Engineer: The target is a thioesterase from Alphaproteobacteria, possibly one domain of it, and the binder is a 63-residue minibinder.

Target sequence: MTTQPTQGHDGPYPTPIVVTGRSVLPEWIDYNGHMNVAYYGLAFDNAIDQMFDDHIGNGEAYVRAAAQGMFVLQSNMQFLQELRLGQVFSVSFQLIDHDTKRLHFWSEILLDGQVCATQEVLAMHVDLTTKRSAVFPDWLQRRLARLQADHATLARPERLGAKLGIRRGRAPS

Starting binder: MEESVKPLYGAFEGLTEEEMLELAKNILKENGLDDEFVIVVYRDGDKAVAEVIERDFYERINS

Folding the sequences together gives this model.
Amino acid sequence: MTTQPTQGHDGPYPTPIVVTGRSVLPEWIDYNGHMNVAYYGLAFDNAIDQMFDDHIGNGEAYVRAAAQGMFVLQSNMQFLQELRLGQVFSVSFQLIDHDTKRLHFWSEILLDGQVCATQEVLAMHVDLTTKRSAVFPDWLQRRLARLQADHATLARPERLGAKLGIRRGRAPS
Amino acid sequence: MEESVKPLYGAFEGLTEEEMLELAKNILKENGLDDEFVIVVYRDGDKAVAEVIERDFYERINS
């Protein structure tokens, strides 16, 4: 049985969606006050979970209500500027594409209008009861279609599809 | 600036570690990745977490 949403809304969606008021926590910081790279993923995940609940309806409340959720197939992050203890940052979310089971999205951590880190995610919808991938319920497919249409007006991120590897041919300094 | 690529990751309430392992194995198999990676499962508060580590790396640090 397809459940109805208990969270989120049917749009129009902020373009991009932005979660504000996030703080760099003490446990994320080494003794120099520099953010440990490992915690950027957590910072993204916490904000994205909130965004899913607040806007789309496929976040933690959805997991509890429907026993379905999003499983990350691939994530690529870039670290552009360090965050420090006590800084307050925002996380933006742009849906790039979707199909019947998957989301492709781009997120940025922003501090004072500057991009500090980026994340590109391919995620798959999964059913926690069957332990397999599952198509999105109809209400979620409709919301993702609206979200993708709303976000189609955004510029395509320049770094979309970046690869892990050693860069060659850059000007020496 | 550095890049980080991380294959499969999931974290869910309401699953045991055994159930999370089953889910992660199935998703890896659906995507043709089950021979290249080792799944590590642990709890983080109320959530069971699955992370995927390359088999060669896992064997080096656990041999």

Where does the binder sit?

Analyst: Along the target's strand from Gly69 to Met77, beside a second patch running from Met124 to Ser133 and a helix bearing Val63 and Arg64. All structures and outcomes here come from computer prediction, with nothing measured at the bench.

Engineer: Take L8N/G10S, in the binder's first strand. Leu8 rests on the target's Phe71 and shares a backbone hydrogen bond with its Leu73, while Gly10 only grazes Phe71.

Analyst: That scores above the start and becomes the current lead. Asn8 meets the target's Val72 and Gln74 and hydrogen-bonds to Ser75. Ser10 lies against Phe71 and hydrogen-bonds to Val72's backbone. Some contacts near the binder's N-terminus go, but the small polar side chains may suit the target's exposed strand edge.

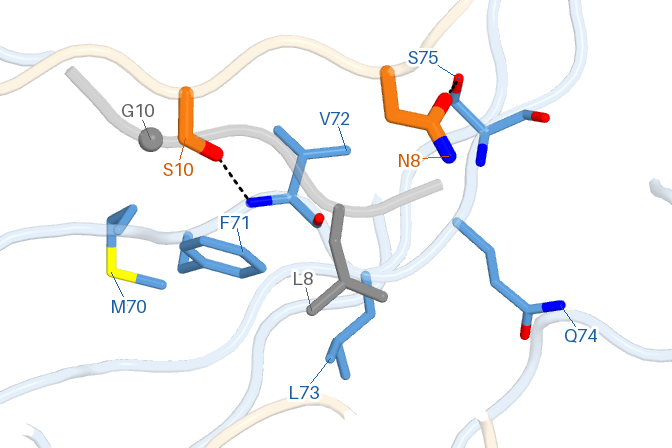
L8N/G10S beside target residues Met70 to Ser75, with the old binder laid onto the new pose, old side chains gray, new ones orange and the target blue. Dashes in these pictures mark polar contacts in a single prediction; the text goes by what most predictions agree on, which may be fewer bonds.

Engineer: What about E19Y/L23Y, in the first helix? Both old residues touch the target's Lys131, and Leu23 also meets its Val126.

Analyst: It scores far below the current lead, with no reliable placement of the binder. Two large rings may crowd this face of the helix, though there are no contacts to confirm it.

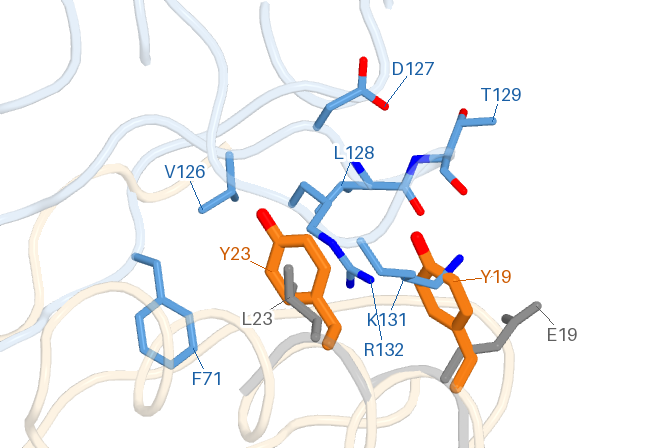
E19Y/L23Y laid onto the earlier design's pose, near the target's Phe71, Val126 and Lys131.

Engineer: And F12V/N31F? Phe12, in the first strand, touches the target's Val63, Gly69, Val126 and Leu128. Asn31, in the first helix, touches its Leu73 and Met124.

Analyst: The pair lands far below the current lead, and the binding position is uncertain. Valine may leave a hollow where the ring was, or the new phenylalanine may not fit.

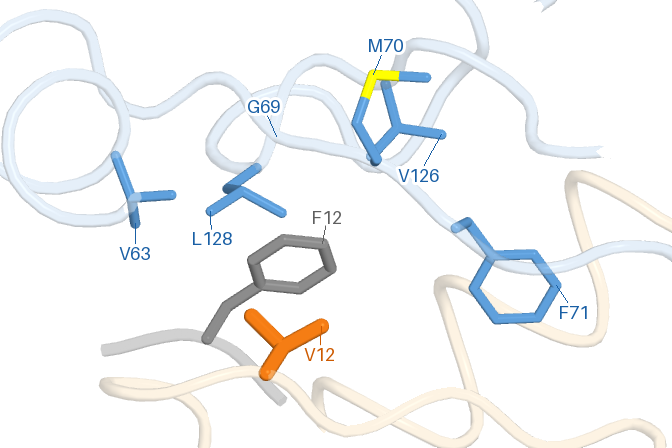
F12V among the target's Val63, Gly69, Phe71, Val126 and Leu128.

Engineer: How does S4K/V52L fare? Ser4, in the N-terminal loop, touches the target's Met77 and hydrogen-bonds to it backbone to backbone. Val52, in the third strand, meets the target's Phe71.

Analyst: It scores above the current lead and replaces it. Lys4 has no lasting contact, while Leu52 stays on Phe71. The longer leucine may fill the space beside that ring better, but neither change is seen alone.

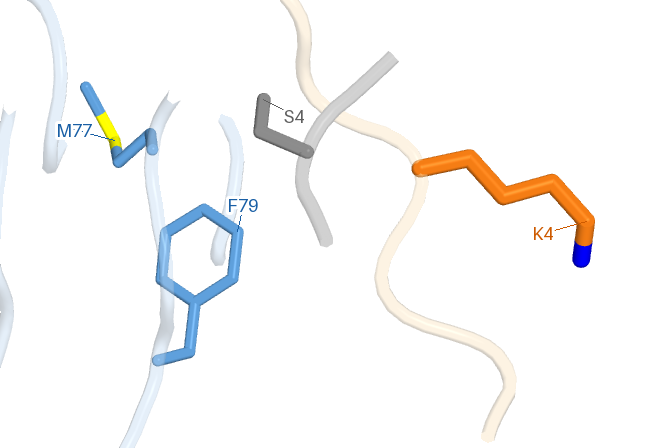
S4K near the target's Met77 and Phe79.

Engineer: Consider N8I/E13P/D56E. Asn8 now hydrogen-bonds to the backbone of the target's Leu73 and touches Gln74. Glu13, in a loop, forms a salt bridge with the target's Arg64. Asp56, in the second helix, has no regular partner.

Analyst: This scores above the current lead, so all three changes carry forward. Ile8 settles on the target's Val72 and Pro13 on Val63 and Arg64, while Glu56 stays clear. The binder's Asp46 takes over the salt bridge to Arg64. Isoleucine suits strands and proline stiffens loops, so either might help alongside the nonpolar contacts.

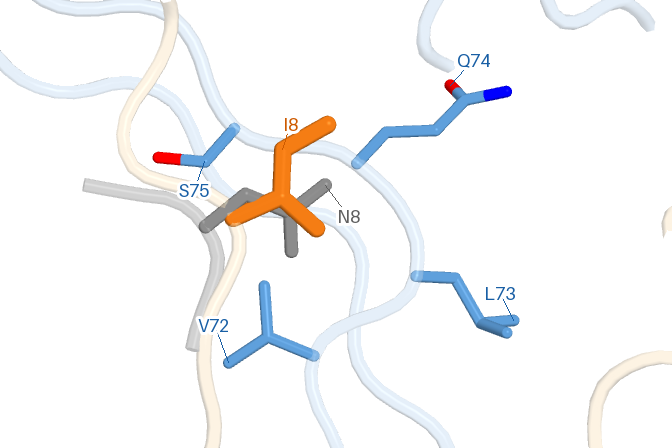
N8I beside the target's Val72, Leu73, Gln74 and Ser75.

Engineer: What does K6R/E36K do? Both are loop positions. Lys6 brushes the target's Ser75 and Asn76, and Glu36 makes no consistent contact.

Analyst: It scores about level with the current lead, which stays. Neither new residue engages the target, which probably explains why even a charge reversal passes unnoticed.

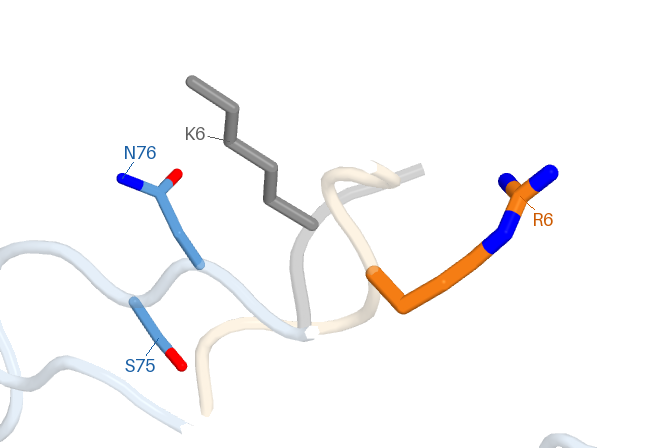
K6R near the target's Ser75 and Asn76.

Engineer: And E19T/L33F? Glu19 leans on the target's Lys131, and Leu33, in a loop, skims its Leu73.

Analyst: That one scores below the current lead. Thr19 still touches Lys131, and Phe33 only grazes the target's Gln74. Removing a negative charge near the lysine might cost something, but the binder's Glu22 gains a salt bridge to it, so the contacts give no clear explanation.

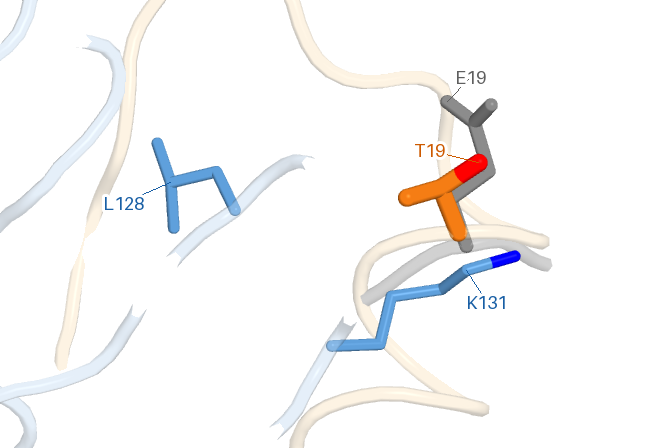
E19T beside the target's Leu128 and Lys131.

Engineer: Take S10G/E36D. Ser10 lies against the target's Phe71 and hydrogen-bonds to Val72's backbone, while Glu36 has no steady partner.

Analyst: The design falls far below the current lead. Gly10 hardly reaches Phe71 and loses the hydrogen bond, although the binder's Tyr9 gains a backbone bond to Val72. Asp36 stays off the target. Since position 36 tolerates lysine in the earlier pair, the likelier cause is glycine, which offers little surface and can loosen a strand.

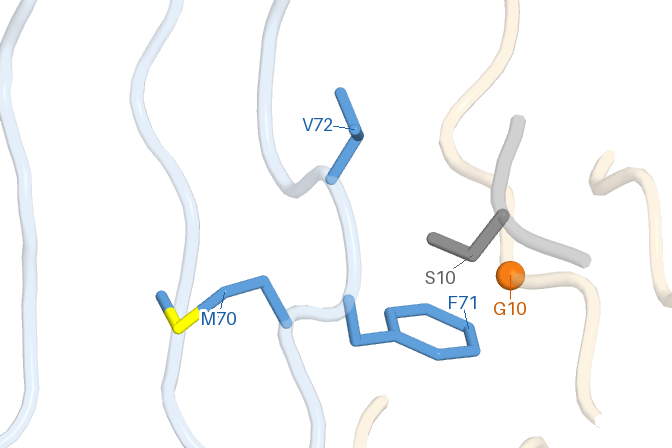
S10G against the target's Met70, Phe71 and Val72.

Engineer: What about I8Y/F12L/P13S? Ile8 touches the target's Val72, and Pro13 its Val63 and Arg64. Phe12 spans the target's Gly69, Met70, Phe71, Val126 and Leu128.

Analyst: Together they score far below the current lead. Tyr8 reaches the target's Val72, Gln74 and Ser75, but Leu12 keeps only Leu128, and Ser13 makes just glancing contacts. The thinner packing at 12 and 13 probably outweighs anything tyrosine adds.

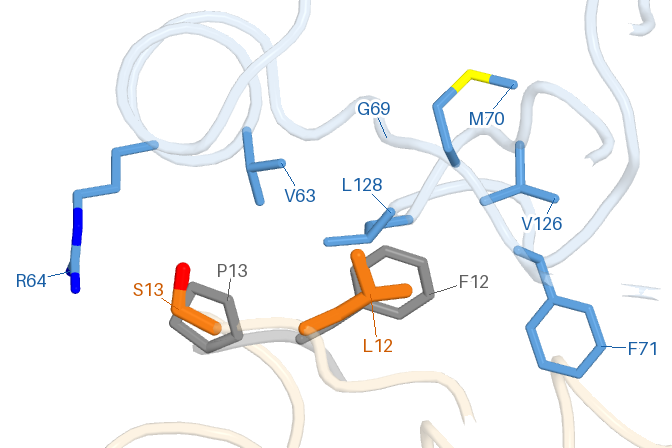
F12L/P13S near the target's Val63, Arg64, Phe71 and Leu128.

Engineer: How about F12D/L15M? Phe12 sits in that same pocket, and Leu15, in the following loop, touches the target's Leu128.

Analyst: It comes in far below the current lead. Met15 keeps Leu128, whereas Asp12 merely brushes the target's Val63. A short, charged side chain seems a poor match for this mostly nonpolar pocket.

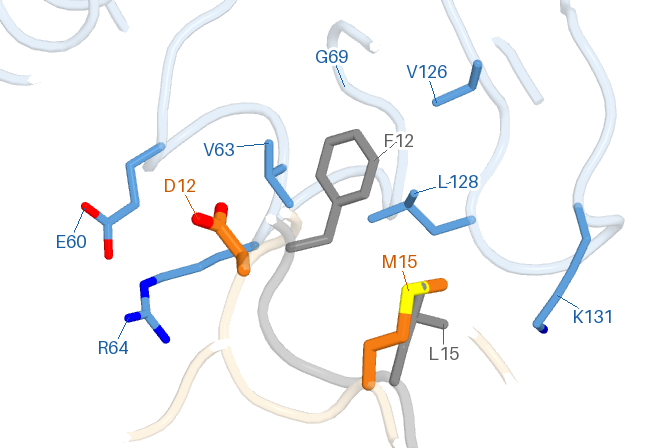
F12D/L15M near the target's Val63, Val126 and Leu128.

Engineer: And F12R/E22Q/E30R? Besides Phe12 in its pocket, that changes two residues of the first helix. Glu22 touches the target's Lys131, and Glu30 touches its Ser133, with hydrogen bonds that include one to the backbone.

Analyst: This scores far below the current lead, without a dependable pose. It puts charge at the nonpolar pocket and removes two acids near the target's Lys131 and Arg132. Any of that could contribute.

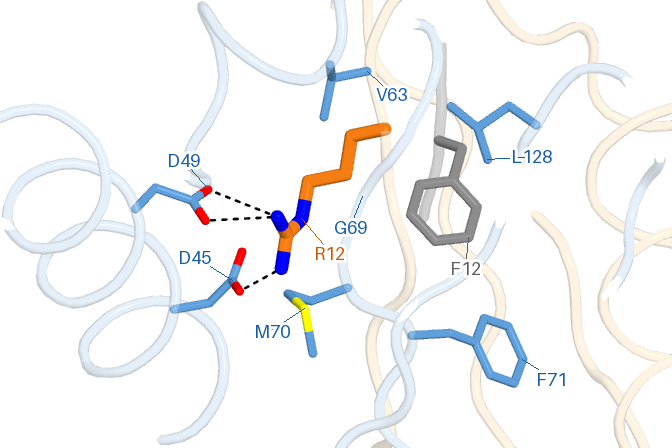
F12R near the target's Asp45, Val63, Phe71 and Leu128.

Engineer: Consider E19I/E22Y/E30Q. Glu19 and Glu22 both meet the target's Lys131, and Glu30 bonds to its Ser133.

Analyst: The result is far below the current lead, and the prediction cannot place the binder with confidence. Three negative charges vanish opposite a positively charged patch, a plausible cause that can't be pinned on one position.

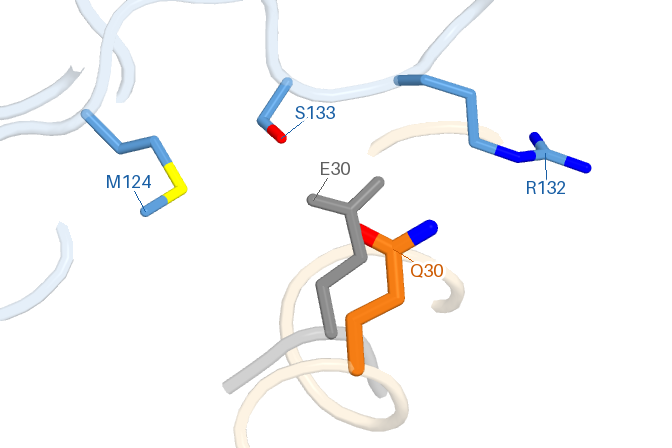
E30Q laid onto the earlier design's pose, by the target's Met124, Arg132 and Ser133.

Engineer: What happens with E22F/E30S/F37K? Glu22 and Glu30 face the target's Lys131 and Ser133, while Phe37, in the second strand, has no regular target contact.

Analyst: It scores far below the current lead, with the pose unresolved. Losing the acids may matter, and lysine in place of an aromatic residue could also unsettle the binder's own fold.

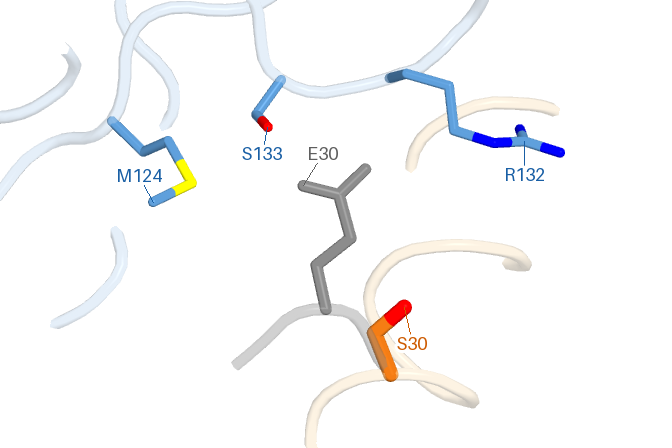
E30S laid onto the earlier design's pose, near the target's Met124, Arg132 and Ser133.

Engineer: Take K6Y/F12P/I27V. Lys6 skims the target's Ser75 and Asn76, and Phe12 occupies its pocket. Ile27, in the first helix, touches the target's Phe71, Val126, Arg132 and Ser133.

Analyst: That ends up far below the current lead, and the binder shifts. Tyr6 finds no partner, Pro12 retains only the target's Leu128, and Val27 now meets Phe71, Leu73 and Met124. Proline lacks both the aromatic ring and a backbone NH, so it may disrupt packing and strand alike, though the smaller valine could share the blame.

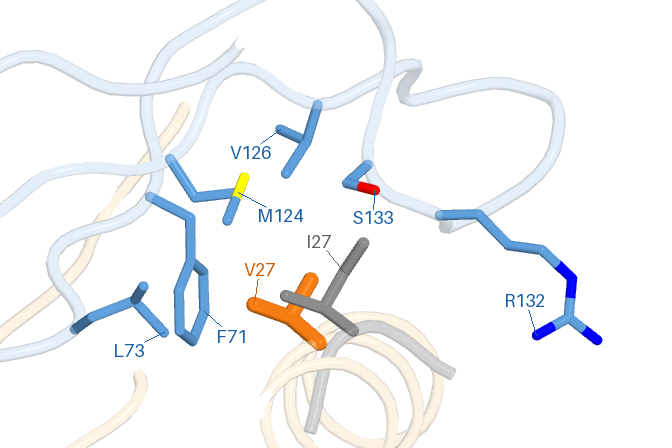
I27V among the target's Phe71, Leu73, Met124 and Val126.

Engineer: And I27F/N31V/L52Y? Ile27 has those same partners, Asn31 touches the target's Leu73 and Met124, and Leu52 rests on its Phe71.

Analyst: The trio scores far below the current lead, and no trustworthy pose emerges. Two added rings may overfill the space around Phe71, but that is only an inference.

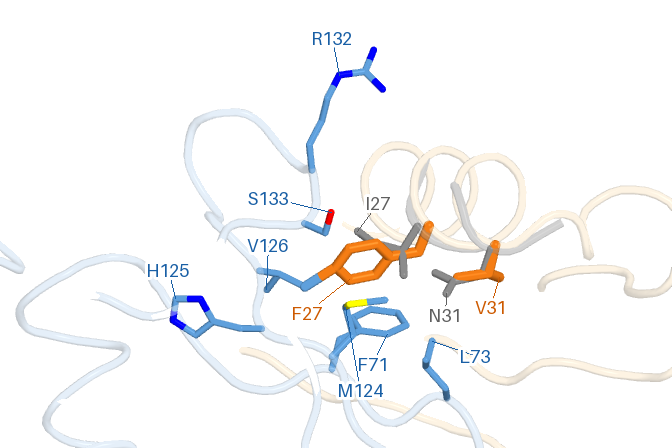
I27F/N31V near the target's Phe71, Leu73, Met124 and Val126.

Engineer: How does F12I/P13F compare? Phe12 stretches from the target's Gly69 to its Leu128, and Pro13 lies on its Val63 and Arg64.

Analyst: It scores below the current lead. Ile12 holds only Leu128. Phe13 covers the target's Glu60, Val63 and Arg64, but the binder's Asp46 loses its salt bridge. A ring one position along apparently doesn't make up for the ring in the pocket.

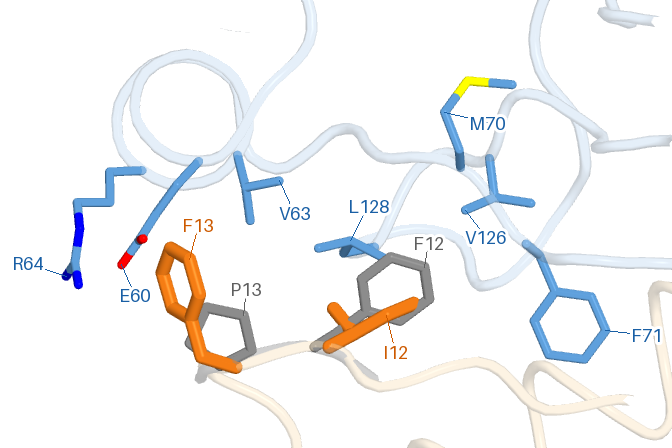
F12I/P13F near the target's Glu60, Val63, Arg64 and Leu128.

Engineer: What about I8H/E30T? Ile8 touches the target's Val72, and Glu30 hydrogen-bonds to its Ser133.

Analyst: This pair comes out below the current lead. His8 touches the target's Val72, Leu73 and Gln74, bonding to the backbone of the latter two. Thr30 loses steady contact, and the binder's Asn26 no longer rests against the target's Arg132. Threonine is probably too short to reach Ser133, though histidine isn't cleared.

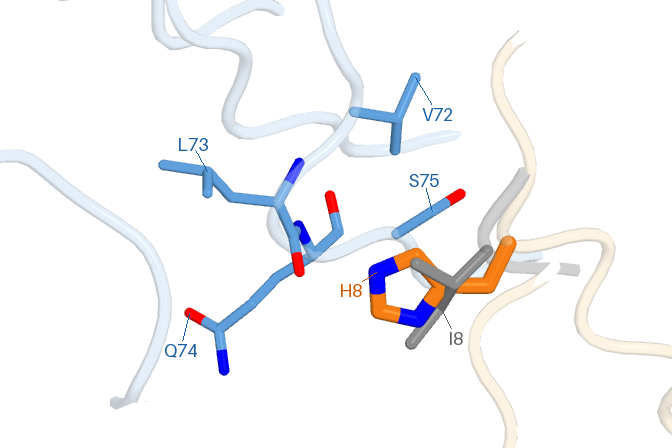
I8H along the target's Val72, Leu73, Gln74 and Ser75.

Engineer: And I8M/F12Y? Ile8 is on the target's Val72, and Phe12 is against its Gly69, Met70, Phe71, Val126 and Leu128.

Analyst: It scores below the current lead. Met8 spreads over the target's Val72, Gln74 and Ser75. Tyr12 hydrogen-bonds to Met70's backbone and touches Val63 and Leu128, but gives up Gly69, Phe71 and Val126. The hydroxyl may pull the ring from its seat, although methionine could also contribute.

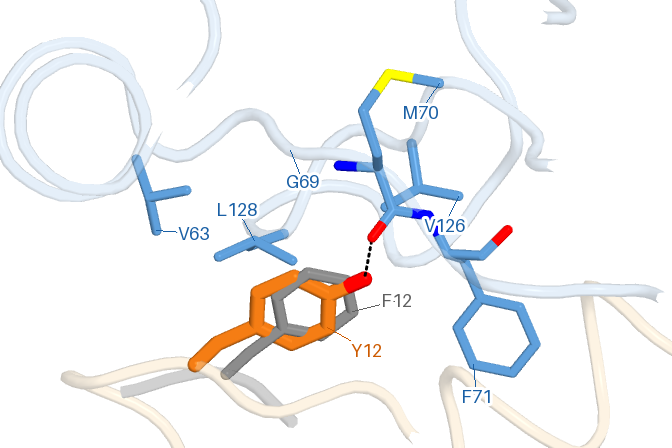
F12Y among the target's Val63, Met70, Phe71 and Leu128.

Engineer: So which design is best overall?

Analyst: The one from N8I/E13P/D56E, which differs from the start by S4K/L8I/G10S/E13P/V52L/D56E. It scores far above the start, with a confidently predicted interface.

Its sequence: MEEKVKPIYSAFPGLTEEEMLELAKNILKENGLDDEFVIVVYRDGDKAVAELIEREFYERINS

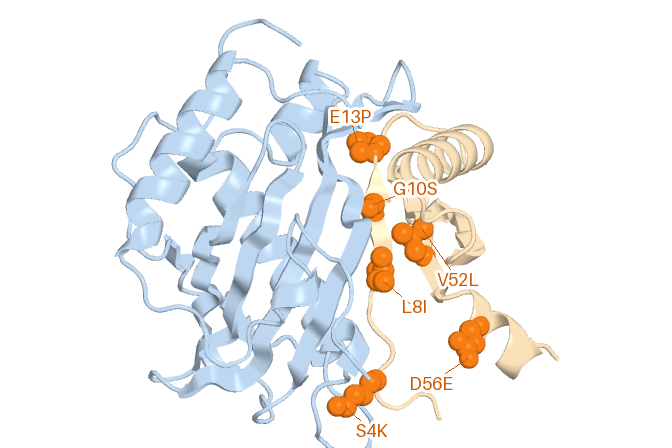
The whole final complex, with the target pale blue, the binder pale orange and side chains that differ from the start as orange spheres.

Engineer: What does this target want from a binder?

Analyst: The predictions favor a strand laid along the target's Gly69 to Val72. On the binder, that means phenylalanine at 12 to fill the nonpolar pocket and serine at 10 to bond to the target's backbone, flanked by compact, nonpolar Ile8 and Pro13. Every design replacing Phe12 scores lower, though each carries other changes too.

They also favor medium-sized aliphatic side chains at binder positions 23, 27 and 52, around the target's Phe71 and Val126. The binder's Glu19, Glu22 and Glu30 supply negative charge opposite the target's Lys131 to Ser133, with Glu30 long enough to hydrogen-bond there. Binder positions 6 and 36 look more forgiving.

The predictions argue against glycine at 10, smaller or charged residues at 12, extra aromatic bulk on the helix face, and stripping that helix of its acids. Added contacts at position 8 don't appear to repay losses at 12 or 30.